Scientist: The surface this nanobody covers on glutaredoxin takes in strands, neighbouring helices and the loops between them.

The target sequence is: MKVTVIGSHLCPDTLYALCKLTEKQADIDFKNLSASLPDLKQYLAVREQNEMYESVRRAGGIGIPYFELEDGTGTLDLNEVLARI

The starting nanobody is: EVQLVESGGGLVQPGGSLRLSCAASGFTFYASALSWVRQAPGKGLEWIGRISFTGNTGYNPSLKSLVTISRDNSKNTLYLQMNSLRAEDTATYYCAKHRGLGRFAGDPLEELAYWGQGTTVTVSS

In silico complex, binder last:
């Protein structure tokens, strides 16, 4: 199953998630925000306008990793993804 | 103000194909999840599918073989390609903006916050 991961190689939670998804043999499409300005710009717009990120914005966090399944559904919860693959 | 304007509806023969467009404005299109929904005369709303901000698509299983959703972020436009149309596909077709990014649990219709006015497709000989 393809899993899109938006995060950063500098983020320990992103690295942990990539390891766990690799253990499950997921087909990982990794969007590294530290390596792509267009992906960063898009992600920042999502983080600013989406209700999923309200508590993240209040806390001043980045909100990564973000996970998206190949059917276009998204979550911030790695366990929800691991349960589906 | 969020605006969604569907176009491309009309009369088409059974077995034919049609592409609907949805022109979007008033929000950051490239950061949004969007869906297509239809309503046949006298029936309830039927979710067709969604496209995420990354371009991943999910479809109603009963319609998956007939439809393709795409987006053009440079034109702020959402598309619905329909093939092998049948009389039962006669409906008003709406595009809609998700309030969120799409959840895999629950009714996808509940995530849709802003709707267009619809474009009517009639499949008839």

How do they meet?

Colleague: With each chain numbered sequentially, not by an antibody scheme, CDR1 lies along the target helix bearing Gln42 and Val46. CDR2 reaches from there to target Glu68 and Asp71, and CDR3 stretches from target Met52 to Arg84. All structures and binding effects here are computed rather than measured. Each variant is compared with its parent, the best design so far.

Scientist: What happens with threonine in place of Phe53, in CDR2?

Colleague: Computed binding goes down. The phenyl ring rests against target Ile6, Gln42, Val46 and Tyr66. Threonine keeps the backbone hydrogen bond to Gln42 but packs only against Val46, so it probably leaves this largely nonpolar patch underfilled.

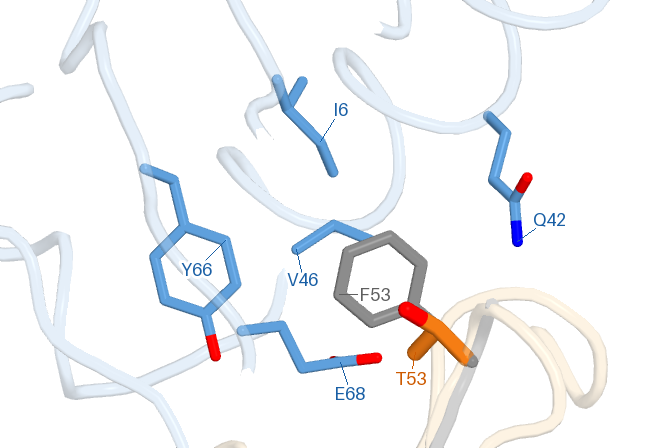
Threonine (orange) in place of binder Phe53 (gray), with target Ile6, Gln42, Val46 and Tyr66 in blue. Each close-up shows one of several predicted models, with close polar atoms joined by dashes; the text goes by what most predictions agree on, which may be fewer bonds.

Scientist: And proline in place of Ser32 in CDR1, with glycine in place of Arg50 in CDR2?

Colleague: The pair is predicted to be very harmful. Ser32 hydrogen-bonds to target Gln49, and Arg50 to the backbone of target Asp71, while neither replacement holds a lasting contact. Losing these polar links plausibly matters, though the cost cannot be divided between them.

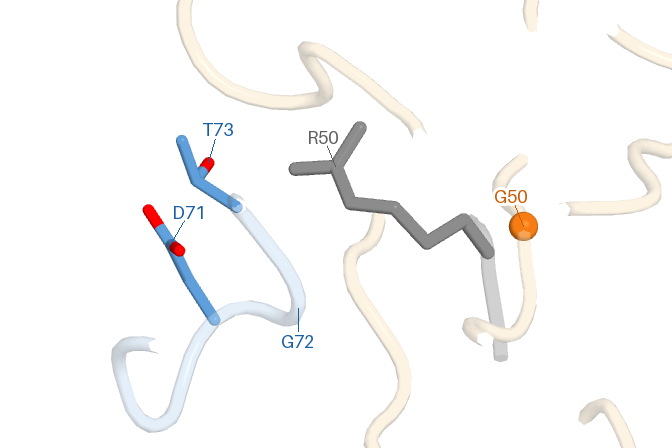
Glycine in place of binder Arg50, near target Asp71, Gly72 and Thr73.

Scientist: What about methionine in place of Phe53?

Colleague: It lowers computed binding. Methionine still meets target Gln42, Val46 and Tyr66 but misses Ile6, and CDR1 loses its hydrogen bonds to target Gln49. A flexible nonpolar chain seems an incomplete substitute for the flat ring.

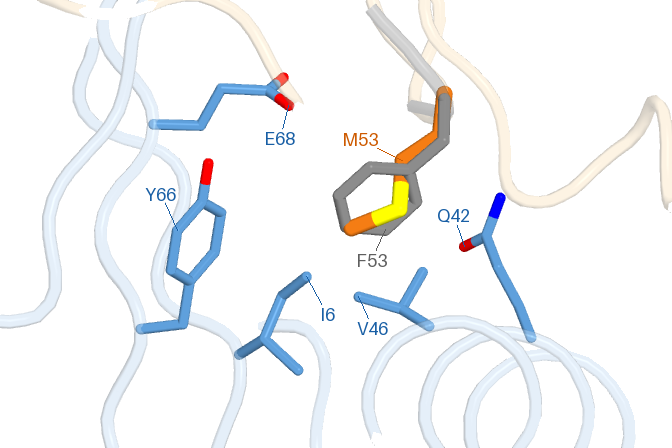
Methionine in place of binder Phe53, with target Ile6, Gln42, Val46 and Tyr66.

Scientist: In CDR3, how does lysine in place of Arg103 fare?

Colleague: Computed binding goes up, and this variant becomes the parent. Both positive side chains only graze target Thr73, so their own contacts do not explain it. Elsewhere, binder Phe104 picks up target Val81, and binder Thr28 gains a backbone hydrogen bond to target Gln49.

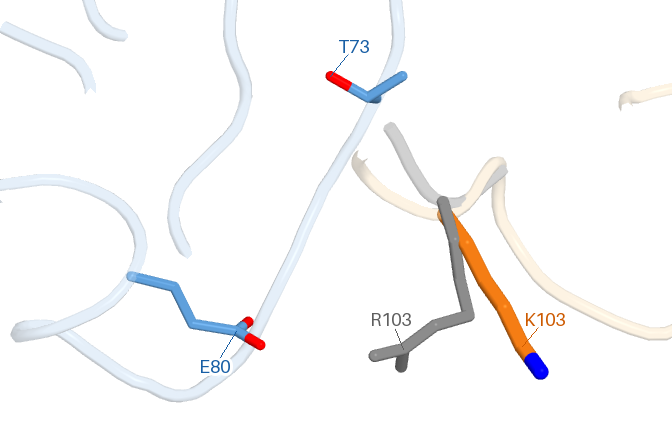
Lysine in place of binder Arg103, near target Thr73 and Glu80.

Scientist: Suppose we take tyrosines in place of its neighbours, Gly102 and Phe104?

Colleague: That is predicted to be harmful. Tyr102 keeps the main-chain hydrogen bond with target Gly74 and adds packing against Thr73. But where Phe104 spreads over target Leu69, Thr73 to Thr75, Glu80, Val81 and Arg84, Tyr104 retains only Thr73 and Arg84. Its hydroxyl may fit poorly, although neither change is seen alone.

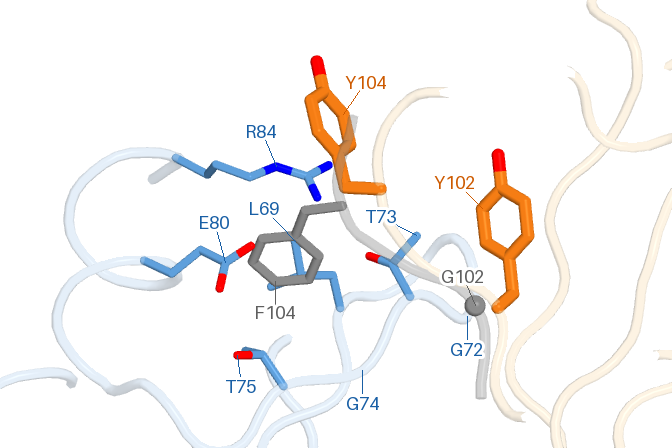
Tyrosines in place of binder Gly102 and Phe104, with target Leu69, Thr73, Gly74 and Arg84.

Scientist: What of glutamines in place of Arg99 and Gly100, also in CDR3?

Colleague: They are predicted to be harmless, with no gain, so the parent stays. Arg99 leans on target Glu51 and Gly100 hardly reaches target Asn50, while both glutamines just skim those residues. This stretch appears to contribute little.

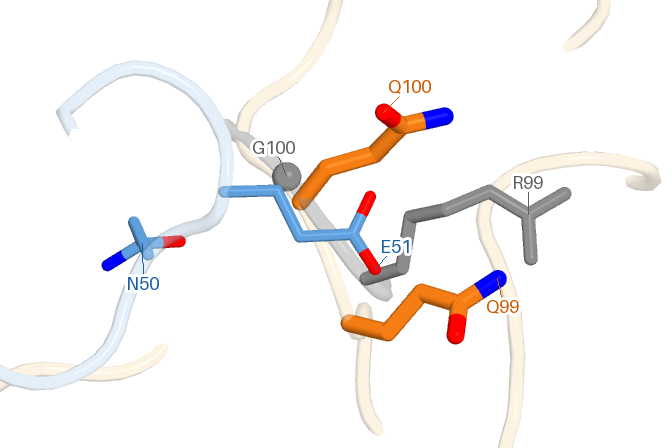
Glutamines in place of binder Arg99 and Gly100, beside target Asn50 and Glu51.

Scientist: And asparagines in place of Gly102 and Phe104?

Colleague: Computed binding is about level, and the parent is kept. Asn102 preserves the bond to target Gly74 and adds contact with Thr73, whereas the small, polar Asn104 gives up nearly all the ring's packing. A gain at one position might offset a loss at the other, but the contacts do not settle it.

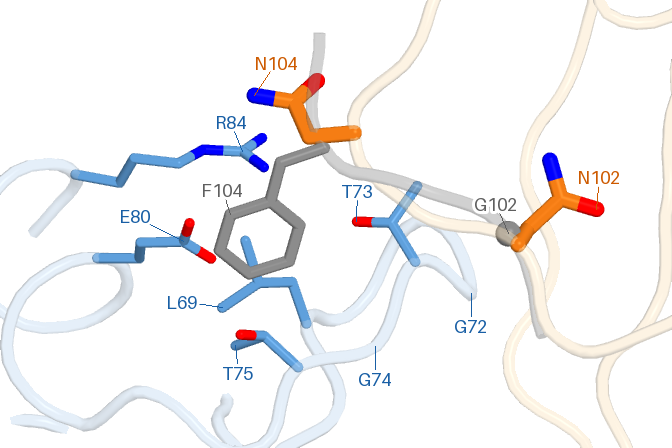
Asparagines in place of binder Gly102 and Phe104, with target Leu69, Thr73, Gly74 and Arg84.

Scientist: Back in CDR2, what about tyrosine in place of Phe53, with leucine in place of Gly58?

Colleague: Computed binding drops sharply. The new tyrosine loses target Ile6 and Tyr43, both touched by the parent's phenylalanine. Leucine lies against target Asp71 but lacks glycine's main-chain hydrogen bond to it, and the bond from binder Gly102 to target Gly74 also disappears. Extra bulk at either position could be shifting the binder.

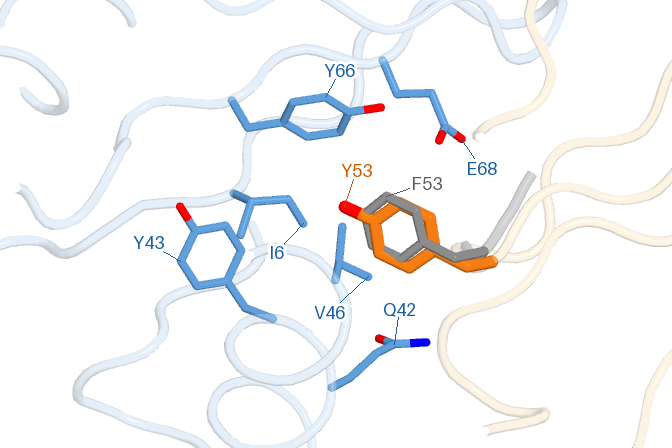
Tyrosine in place of binder Phe53, with target Ile6, Gln42, Tyr43, Val46 and Tyr66.

Scientist: How about isoleucine in place of Phe104?

Colleague: This change is predicted to be helpful, and it joins Lys103 in the parent. Isoleucine covers target Leu69, Thr73 to Thr75, Glu80 and Arg84 as the ring does, dropping only Val81. No new contact accounts for the gain, but a compact, branched hydrocarbon may sit more easily between strand and helix.

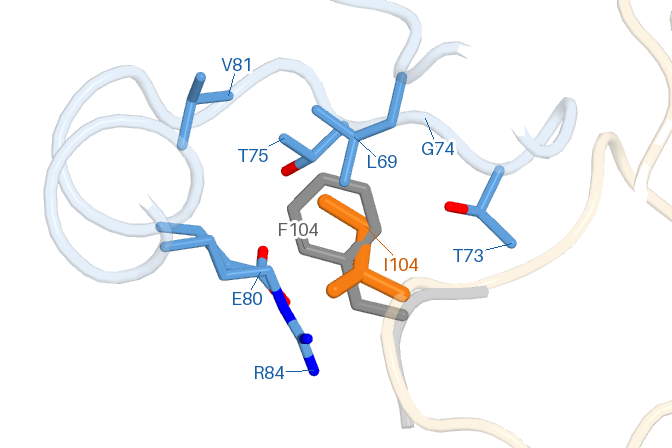
Isoleucine in place of binder Phe104, with target Leu69, Thr73, Glu80, Val81 and Arg84.

Scientist: What follows from lysine in place of Phe53 and aspartate in place of Thr54?

Colleague: Together they are predicted to be severely harmful. In the parent, Phe53 occupies the nonpolar patch and Thr54 hydrogen-bonds to target Glu68. The variant cannot be placed reliably on the target, so its contacts are unknown. Burying lysine's charge and bringing aspartate up to a glutamate are both plausible penalties.

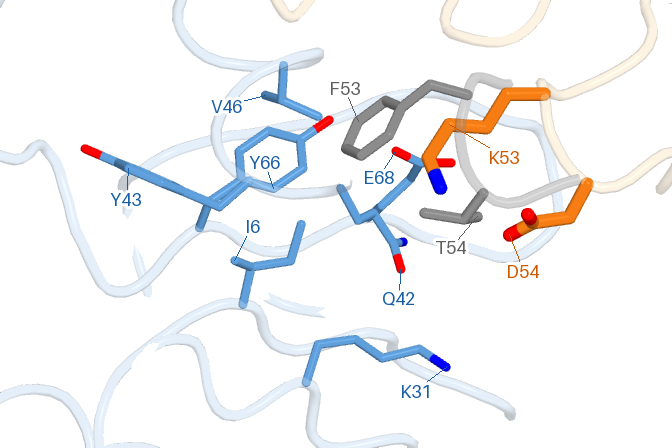
Lysine and aspartate in place of binder Phe53 and Thr54, with target Ile6, Val46, Tyr66 and Glu68.

Scientist: And threonine in place of Leu101, in CDR3?

Colleague: Computed binding hardly moves, so leucine stays. Leucine sits against target Val46, Asn50, Met52 and Tyr66. Threonine lets go of Val46 but hydrogen-bonds to Tyr66, and binder Arg50 gains a salt bridge to target Asp71 as binder Arg99 loses one to target Glu51. These trades may roughly cancel.

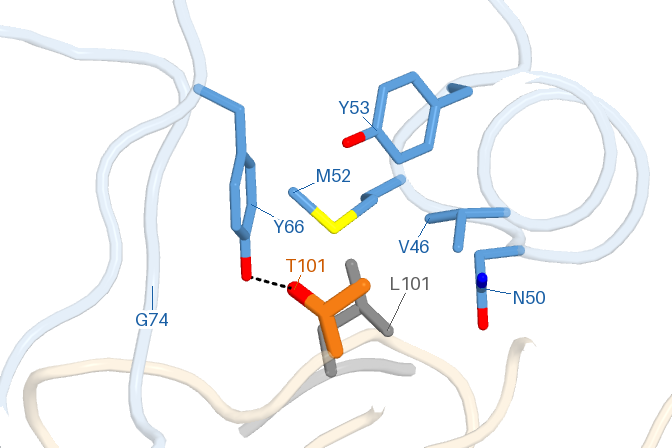
Threonine in place of binder Leu101, with target Val46, Asn50, Met52 and Tyr66.

Scientist: What does arginine in place of Ile104 do?

Colleague: It brings computed binding down. Of isoleucine's partners, arginine keeps only target Thr73 and Arg84, and it puts its positive charge close to that of Arg84. Repulsion is a likely contributor, since the variant with neutral asparagine also sheds packing here yet holds level, albeit alongside another change.

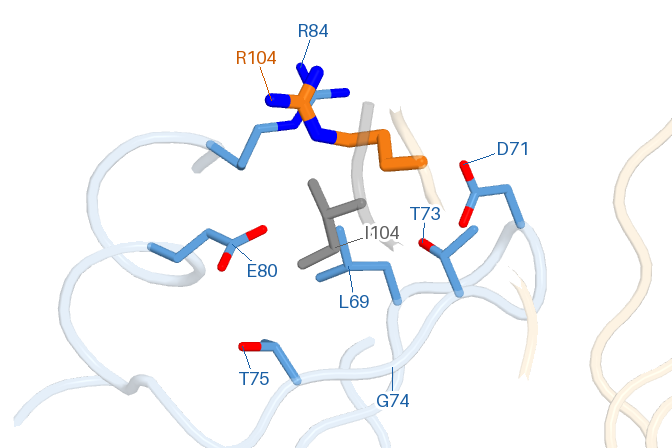
Arginine in place of binder Ile104, with target Leu69, Thr73, Glu80 and Arg84.

Scientist: In CDR1, what about serine in place of Tyr30?

Colleague: It is predicted to be harmless but no better, and is not carried forward. Serine loses the ring's packing against target Gln42 and Ala45 while keeping the backbone hydrogen bond to Gln42. That suggests the ring is dispensable.

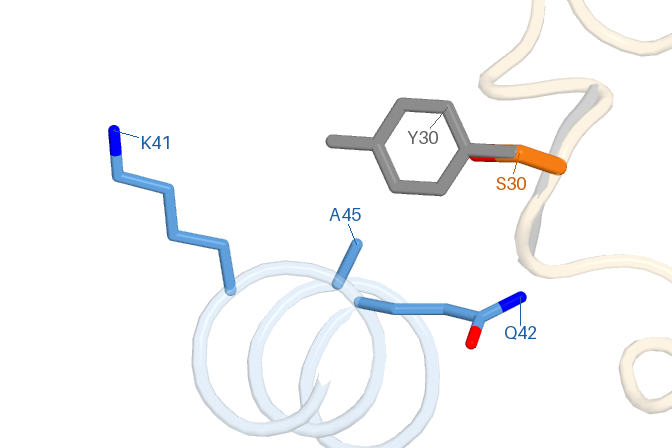
Serine in place of binder Tyr30, beside target Lys41, Gln42 and Ala45.

Scientist: And leucine in place of Tyr30, with proline in place of Gly102?

Colleague: Computed binding rises, and both enter the parent. Leucine keeps the contacts with target Gln42 but not Ala45. Proline retains the main-chain bond with target Gly74 and adds packing against Thr73, while binder Leu101 now reaches target Tyr53. This variant alone cannot say which change matters.

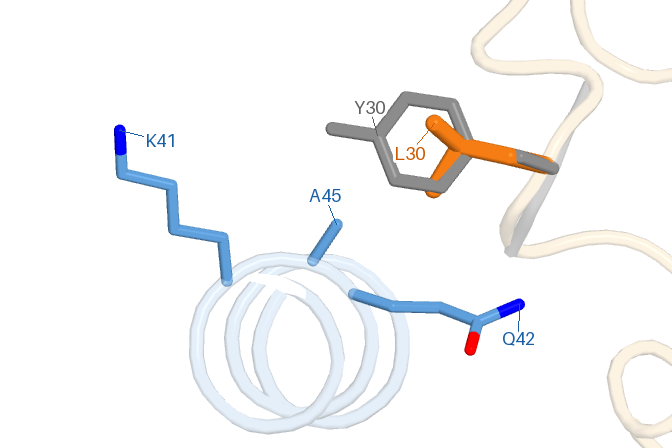
Leucine in place of binder Tyr30, beside target Lys41, Gln42 and Ala45.

Scientist: What happens with glycine in place of Pro102, keeping Leu30?

Colleague: The reversal is predicted to be harmful, so proline stays. The bond to target Gly74 survives, but the packing against Thr73 goes, as does binder Leu101's contact with target Tyr53. This isolates a contribution from proline, whose ring may both supply surface and steady the loop.

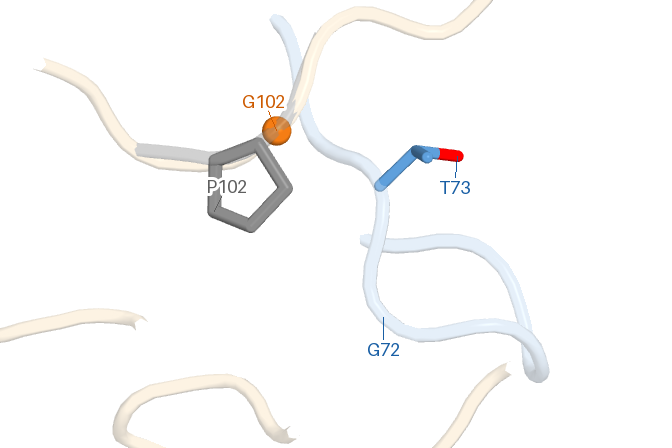
Glycine in place of binder Pro102, near target Gly72 and Thr73.

Scientist: And phenylalanine in place of Leu30?

Colleague: Computed binding is essentially unchanged, and leucine remains. The ring keeps target Gln42 and adds Ala45, but binder Phe53 loses target Tyr43 and binder Leu101 loses target Tyr53. Extra packing at position 30 seems to bring no net benefit.

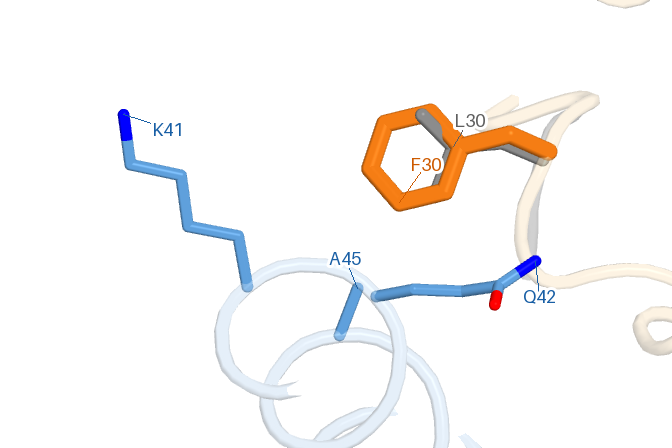
Phenylalanine in place of binder Leu30, beside target Lys41, Gln42 and Ala45.

Scientist: Which design comes out best overall?

Colleague: The one with leucine in place of Tyr30, proline in place of Gly102, lysine in place of Arg103 and isoleucine in place of Phe104. Its computed binding is far above the start's, and its interface is predicted with confidence.

Its sequence is: EVQLVESGGGLVQPGGSLRLSCAASGFTFLASALSWVRQAPGKGLEWIGRISFTGNTGYNPSLKSLVTISRDNSKNTLYLQMNSLRAEDTATYYCAKHRGLPKIAGDPLEELAYWGQGTTVTVSS

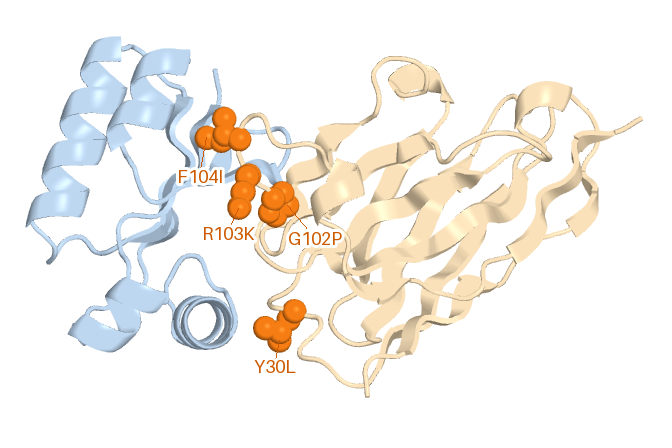
The whole final complex, with the target pale blue, the binder pale orange and the side chains that differ from the start as orange spheres.

Scientist: So what does this target want from a binder?

Colleague: The predictions favor phenylalanine at binder position 53, against target Ile6, Val46 and Tyr66, since every variant replacing it fares worse. Around it, they favor keeping CDR2's hydrogen bonds, from Ser52, Thr54 and Asn56 to target Glu68 and from Arg50 and Gly58 to the backbone of target Asp71, though none of these residues is changed alone.

In CDR3 they favor proline at 102 against target Thr73, isoleucine at 104 beside target Leu69 and, for unclear reasons, lysine at 103. Leucine or threonine serves at 101, glutamines are tolerated at 99 and 100, and position 30, which hydrogen-bonds through its backbone, accepts small or large side chains.

They argue against positive charge at 104 near target Arg84, tyrosines at 102 and 104 together, a lysine and aspartate pair at 53 and 54, and combinations that break the hydrogen bonds to target Asp71.